# Fitting a minibinder to a bacterial SET domain methyltransferase

How can a small helical protein grip a surface that mixes acidic side chains, exposed backbone, tyrosines and methionines? Polar groups need partners to replace the water they lose, while nonpolar ones need a snug cover. A site on a bacterial SET domain-containing protein-lysine N-methyltransferase poses this problem for a 64-residue minibinder. All structures and outcomes here are computed predictions, and none comes from an experiment.

Target sequence: MSVKQDWKSPKVDIHASPVEGKGLFANSDINRGEKIVVWGGNYTDTVGAELMRKNGMLVMQWDDDLYSYEDRADDDGYFINHSCDPNIWMSDAYTLITSRDIKSGEELTVDYALFEADENYISKWECKCGSPLCRGRVTGIDWKKSDLQNRYKEHFSPLLNKRIQKLNNGV

Starting binder: QSYFESSPEGRRASLEAVAEFEAIQKRMEKRHPELYADPEEAARLKARKFRAFMRGMEREAARQ

Here is the predicted structure of the unmutated complex.
């Protein structure tokens, strides 16, 4: 995942991942609930998103009438790898926080299901996180799974939190 | 060299793209005021968004 950041905690660094590519790692102990990253996306509304998608930009939706776009050629953000047993999650449309205490040296990972809202999406890669919770692949309908809803509670994107709320309230 | 700088048609397309960005920005300020709560951060993000938006609009216009 390539997401431009506006701010990154001084308690984390980007370096080579043991699995492949790069990852985000703790350089000191971090308490649960600490802010790790604030995303610095190019935010737009539905009309702007449609224009940017048509113009070949990568577009993601975070809330009602809230999208980010990024040039496909622009790959200078940080890297947060996926895990089906993650240690960070969302606190709002823009912010990732720790979901538990983190020890120095640990990789910080996020479950991409927390913000993957395209219901046709299935990852082309298979997750190698090694957790007994591993789902293998990430899909755009993972947010519908009740075990994930219970684990992550209100820590999906605002868009997906609202979808989950409607699903549960629609009796 | 660039489409937006190279002709009257390109310059007109540039003005239309700017107008579209401004309309989007006005709607965004109303709908998602939390993005604009810190004026210095809002201005910096706006400038970056503008450059990315204009780049995309120019690429599309130049293909025609």
């Amino acid at each position: 995942m390539s997401v431009k950041q506006d701010w990154k905690s001084p308690k984390v660094d980007i370096h080579a991942s043991p699995v492949e590519g790069k990852g985000l790692f703790a350089n000191s102990d971090i308490n649960r609930g600490e802010k790790i990253v604030v995303w610095g996306g190019n935010y737009t509304d539905t009309v702007g998103a449609e224009l940017m998608r048509k113009n070949g930009m990568l577009v993601m939706q975070w809330d009602d009438d809230l999208y980010s776009y990024e040039d496909r050629a622009d790959d200078d953000g940080y890297f947060i790898n996926h895990s089906c047993d993650p240690n960070i999650w969302m606190s709002d449309a823009y912010t990732l926080i720790t979901s538990r205490d983190i020890k120095s040296g640990e990789e910080l990972t996020v479950d991409y299901a927390l913000f993957e809202a395209d219901e046709n999406y299935i990852s082309k890669w298979e997750c190698k996180c090694g957790s007994p919770l591993c789902r293998g692949r990430v899909t755009g309908i993972d947010w519908k799974k009740s075990d994930l809803q219970n684990r992550y509670k209100e820590h999906f994107s605002p868009l997906l939190n609202k979808r989950i709320q409607k699903l549960n309230n629609g009796v | 060299q660039s489409y937006f700088e190279s002709s009257p048609e390109g310059r007109r397309a540039s003005l239309e793209a700017v107008a579209e960005f401004e309309a989007i920005q006005k709607r965004m300020e109303k709908r998602h005021p939390e993005l604009y709560a810190d004026p210095e951060e809002a201005a910096r993000l706006k400038a970056r968004k503008f450059r990315a938006f204009m780049r995309g609009m120019e690429r599309e216009a130049a293909r025609q």

Each mutant makes one change to the current lead, the best binder so far, beginning with the starting design.

## R31K

Problem: Binder R31, in helix 1, rests against target D65. What does lysine do here?

Solution: The mutant probably scores below the current lead and is set aside. K31 adds a salt bridge to target D65, but binder K49 loses its hydrogen bond to the backbone of target Y43, which may offset the gain.

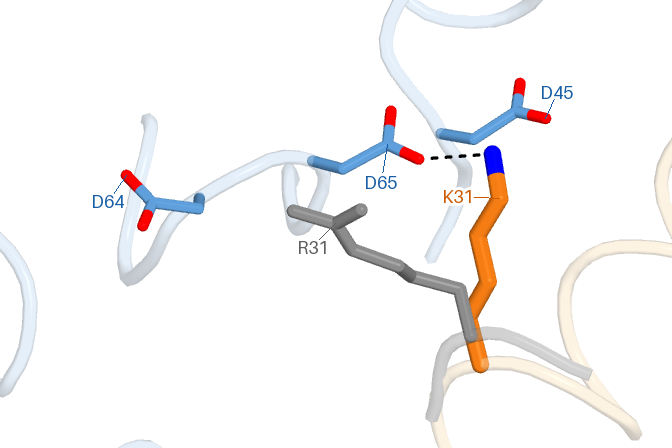
R31K near target D45, D64 and D65, with the old side chain gray, the new one orange and target residues blue. In every panel, a dashed line is a polar contact in that particular model; the text counts only contacts that most of the models share.

## M57L

Problem: In helix 3, binder M57 lies against target M52. How does leucine, also nonpolar, compare?

Solution: Computed binding goes down sharply. No reliable placement emerges, so one can only guess that branched leucine fits less well than flexible methionine.

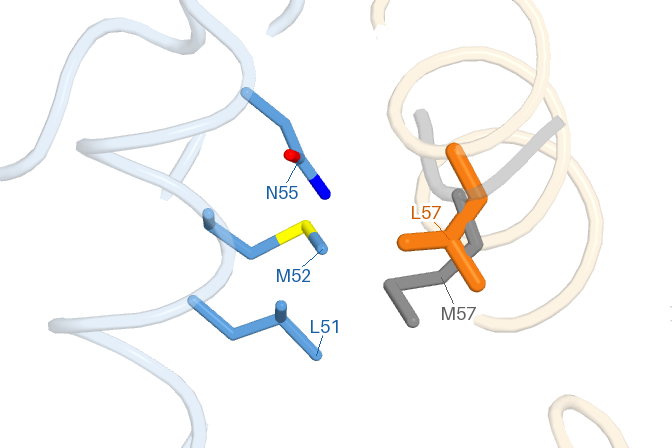
M57L with target L51, M52 and N55.

## H32R

Problem: From a binder loop, H32 hydrogen-bonds to the backbone of target D64 and D65 and touches D65 and L66. How does arginine fare beside these acids?

Solution: It is far inferior by the score, and the binder's position becomes uncertain. Arginine may be too long for a spot so near the target's backbone, despite its complementary charge.

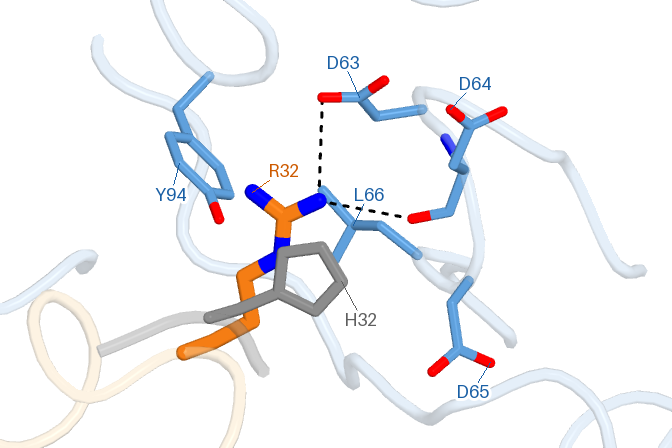
H32R with target D63, D64, D65, L66 and Y94.

## S7T

Problem: S7, in a binder loop, has no lasting contact with the target. What follows when threonine adds a methyl group?

Solution: The mutant scores far above the starting design and becomes the current lead. T7 makes no lasting contact either. Binder E41 no longer sits near the like-charged target D6, which might ease repulsion, but the contacts do not explain so large a gain.

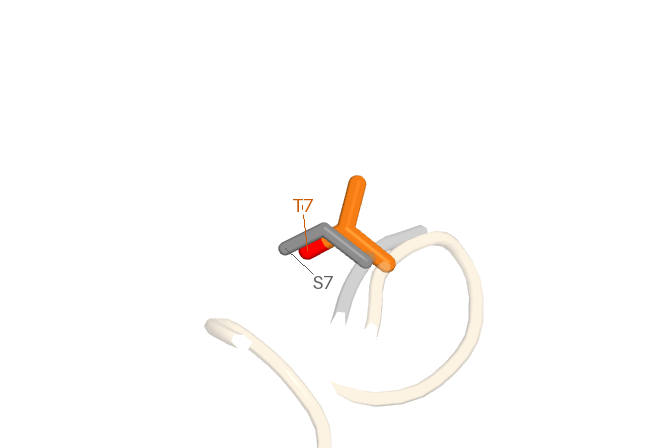
S7T, with no target residue near enough to draw.

## R48Y

Problem: In the current lead, R48 of helix 3 forms a salt bridge with target D6 and touches target G40. What if it becomes tyrosine?

Solution: The change is predicted to weaken binding greatly. Y48 meets target N42 and hydrogen-bonds to target D74, but the binder shifts. Although its K49 gains packing against target Y69, its I24, H32 and M57 all lose contacts. The bulky ring may fit only by displacing the binder.

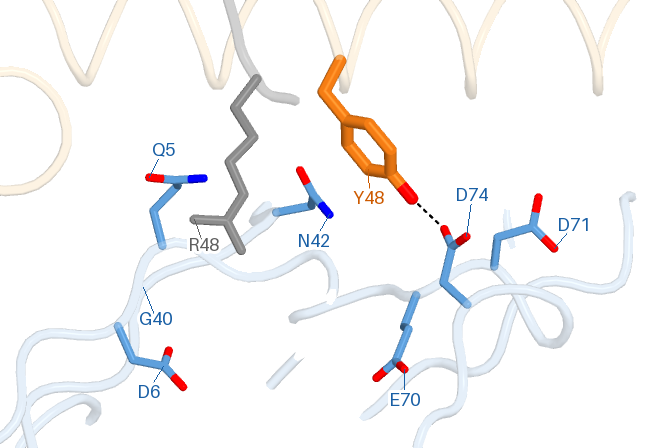
R48Y among target residues including D6, G40, N42 and D74.

## A52V

Problem: Binder A52, in helix 3, only grazes target N42, M57 and Y69. What does the larger valine bring?

Solution: Computed binding goes up, and A52V joins S7T in the current lead. V52 nestles against target M57 and Y69, while binder F53 gains contact with target Y69 and binder R27 with target V47. Valine's extra methyl groups probably fill a nonpolar gap.

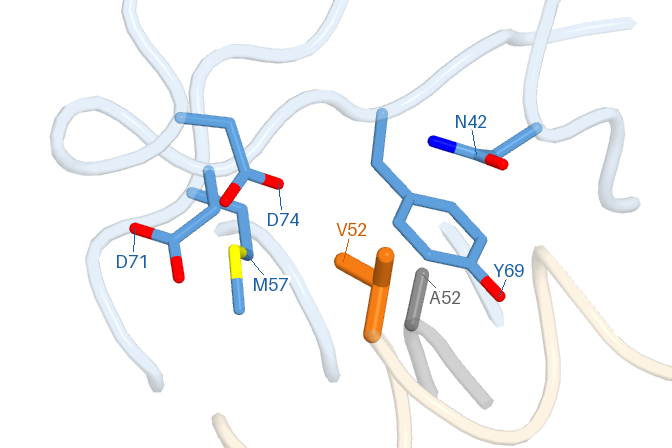
A52V with target N42, M57, Y69, D71 and D74.

## L45T

Problem: Binder L45, in helix 3, leans on target Q5. How does the smaller, polar threonine do?

Solution: The two score about level, so leucine stays. T45 still touches target Q5, suggesting that this contact needs no large nonpolar group.

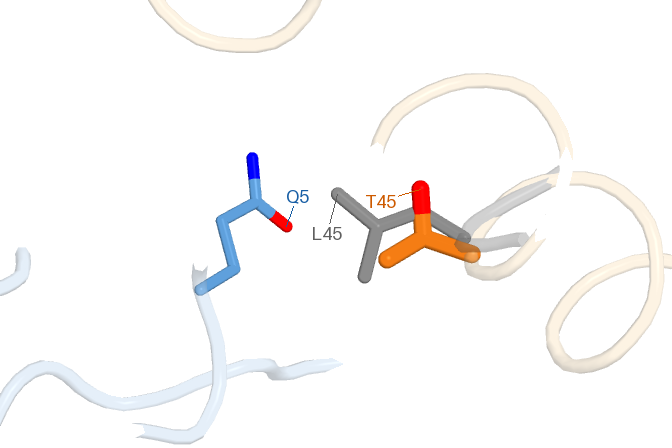
L45T beside target Q5.

## R59P

Problem: Late in helix 3, binder R59 makes a salt bridge with target D71. What happens with proline?

Solution: The mutant underperforms in silico. P59 keeps no regular contact, binder E60 leaves target N55, and binder R27 leaves target V47. The lost charge or proline's tendency to disrupt helices could each be responsible.

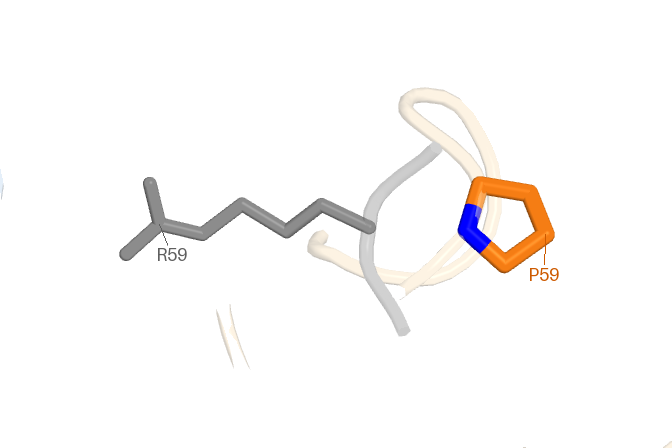
R59P, with the old binder overlaid on the new pose and no target residue close enough to show.

## R31V

Problem: Binder R31 now both touches target D65 and forms a salt bridge with it. How does uncharged valine compare?

Solution: Computed binding holds about steady, and R31 remains. V31 scarcely reaches target D65, so the salt bridge seems to contribute little.

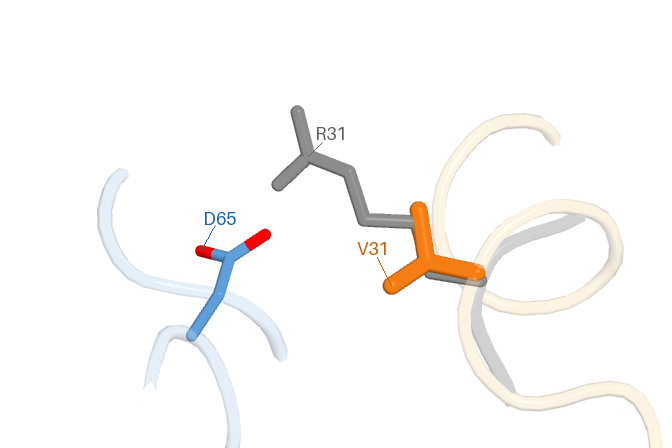
R31V beside target D65.

## R31K with S7T and A52V

Problem: With binder R31 paired to target D65, what does lysine do in this background?

Solution: This time it roughly ties the current lead, which is retained. K31 preserves both packing and salt bridge. The backbone bond from binder K49 also survives, perhaps explaining the difference from the earlier lysine mutant.

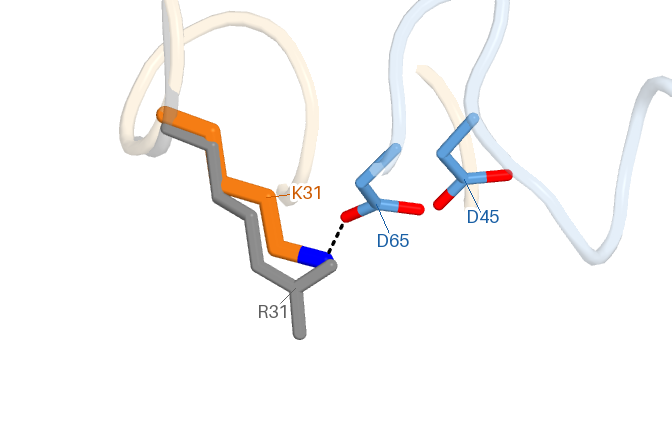
R31K with target D45 and D65.

## L45Q

Problem: Binder L45 lies against target Q5. What comes of substituting glutamine?

Solution: The mutant is neither superior nor inferior by the score and is not kept. Q45 still meets target Q5, now joined by binder E41, while binder R48 loses its salt bridge to target D6. These shifts may be minor or may cancel.

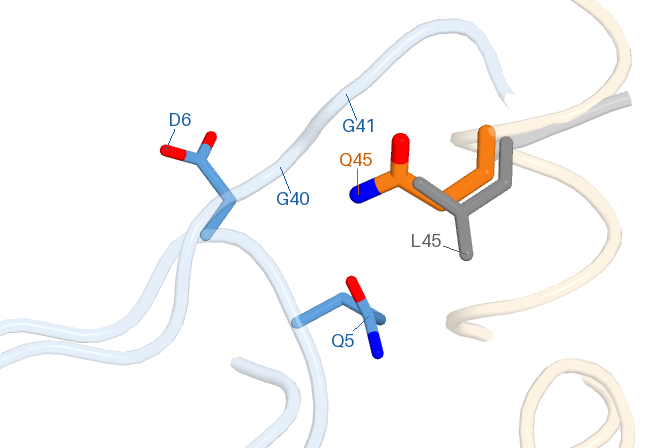
L45Q with target Q5, D6, G40 and G41.

## R27K

Problem: In helix 1, binder R27 pairs its charge with target D45 and touches target V47. How does the shorter lysine fare?

Solution: Predicted binding is essentially unchanged, and R27 stays. K27 merely brushes target D45, and binder I24 moves its contact from target G48 to V47. This salt bridge also appears dispensable.

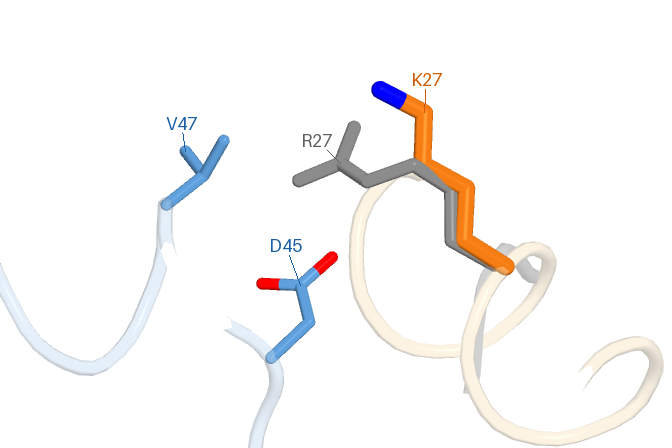
R27K with target D45 and V47.

## E60Q

Problem: Binder E60, near the end of helix 3, sits against target N55. What if glutamine removes its charge?

Solution: The mutant scores alongside the current lead without replacing it. Q60 maintains the contact, which apparently needs no negative charge, although binder R31 stops packing against target D65.

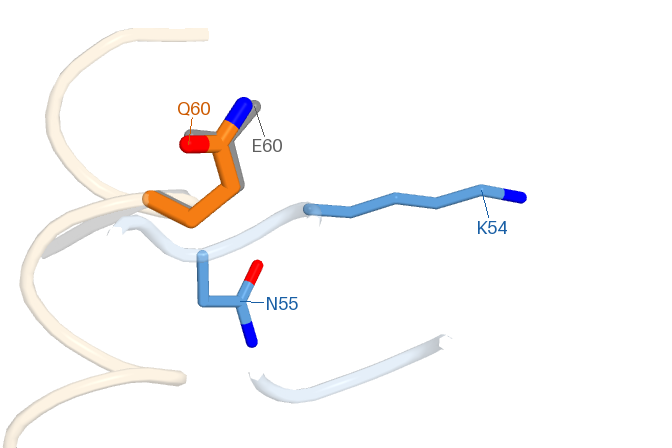
E60Q with target K54 and N55.

## E60R

Problem: What if arginine instead reverses the charge of binder E60, next to target N55?

Solution: Computed binding again hardly moves, so E60 remains. R60 touches target N55 too, suggesting that reach matters more than charge here.

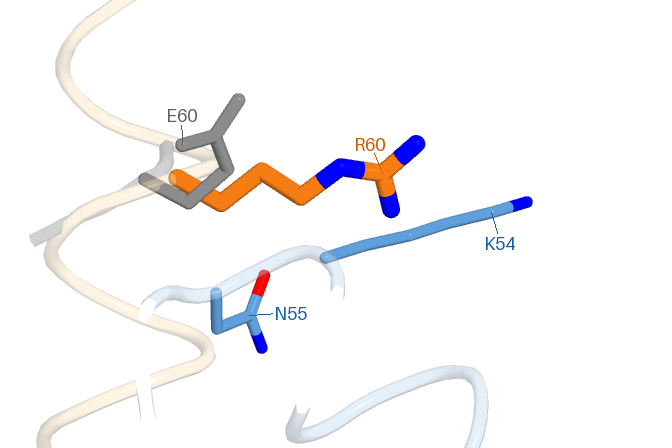
E60R beside target K54 and N55.

## R48K

Problem: Binder R48 now has a salt bridge to target D6 and hydrogen bonds to target N42 and the backbone of G40 and G41. What does lysine make of this network?

Solution: It performs about equally in silico, and R48 is retained. K48 keeps only the bond to the backbone of target G40. Given the tyrosine result, a slender, flexible, positive side chain may matter more than the full network.

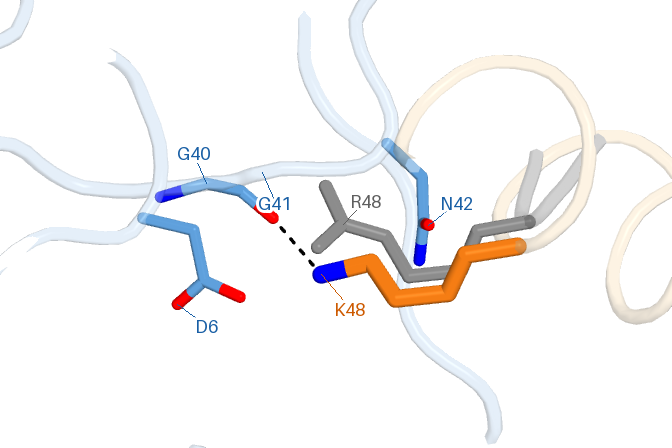
R48K with target D6, G40, G41 and N42.

## F21V

Problem: Binder F21, in helix 1, makes only glancing contact with target Y69. What is the effect of valine?

Solution: The mutant scores far below the current lead, and no dependable complex is predicted. Target contacts do not explain this; the ring may instead support the binder's own fold.

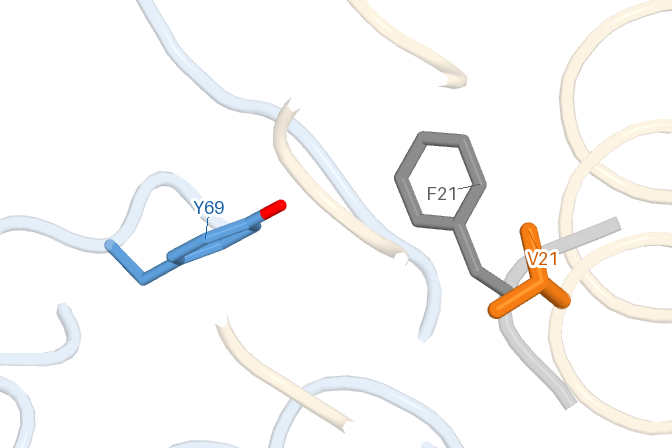
F21V near target Y69.

## What this target wants from a binder

The best design carries S7T and A52V and is far superior to the start by the score.

Final binder: QSYFESTPEGRRASLEAVAEFEAIQKRMEKRHPELYADPEEAARLKARKFRVFMRGMEREAARQ

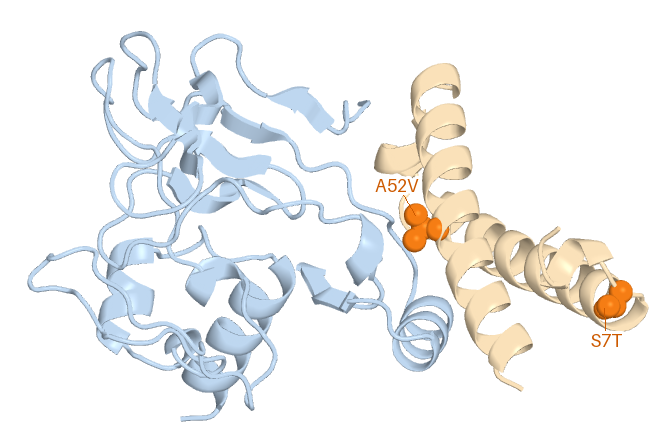
The whole final complex, with the target pale blue, the binder pale orange and the side chains changed by S7T and A52V as orange spheres.

The predictions favor a nonpolar face on helix 3, where binder V52, F53 and M57 cover target L51, M52, M57 and Y69. Valine is preferred to alanine at binder position 52, and methionine to leucine at 57. Binder M28 and L35 cover target Y43, while binder E34 and K49 add hydrogen bonds, though none of these was varied.

Elsewhere on the binder, the predictions favor histidine at 32 against the target's backbone, arginine or lysine at 48, and arginine over proline at 59, facing target D71. They also favor T7 and F21, despite little or no direct contact. Positions 27, 45 and 60 tolerate the changes tried, as does 31 in the final background.

The changes to avoid, by these predictions, are tyrosine at 48, arginine at 32, leucine at 57, proline at 59 and shrinking F21 to valine.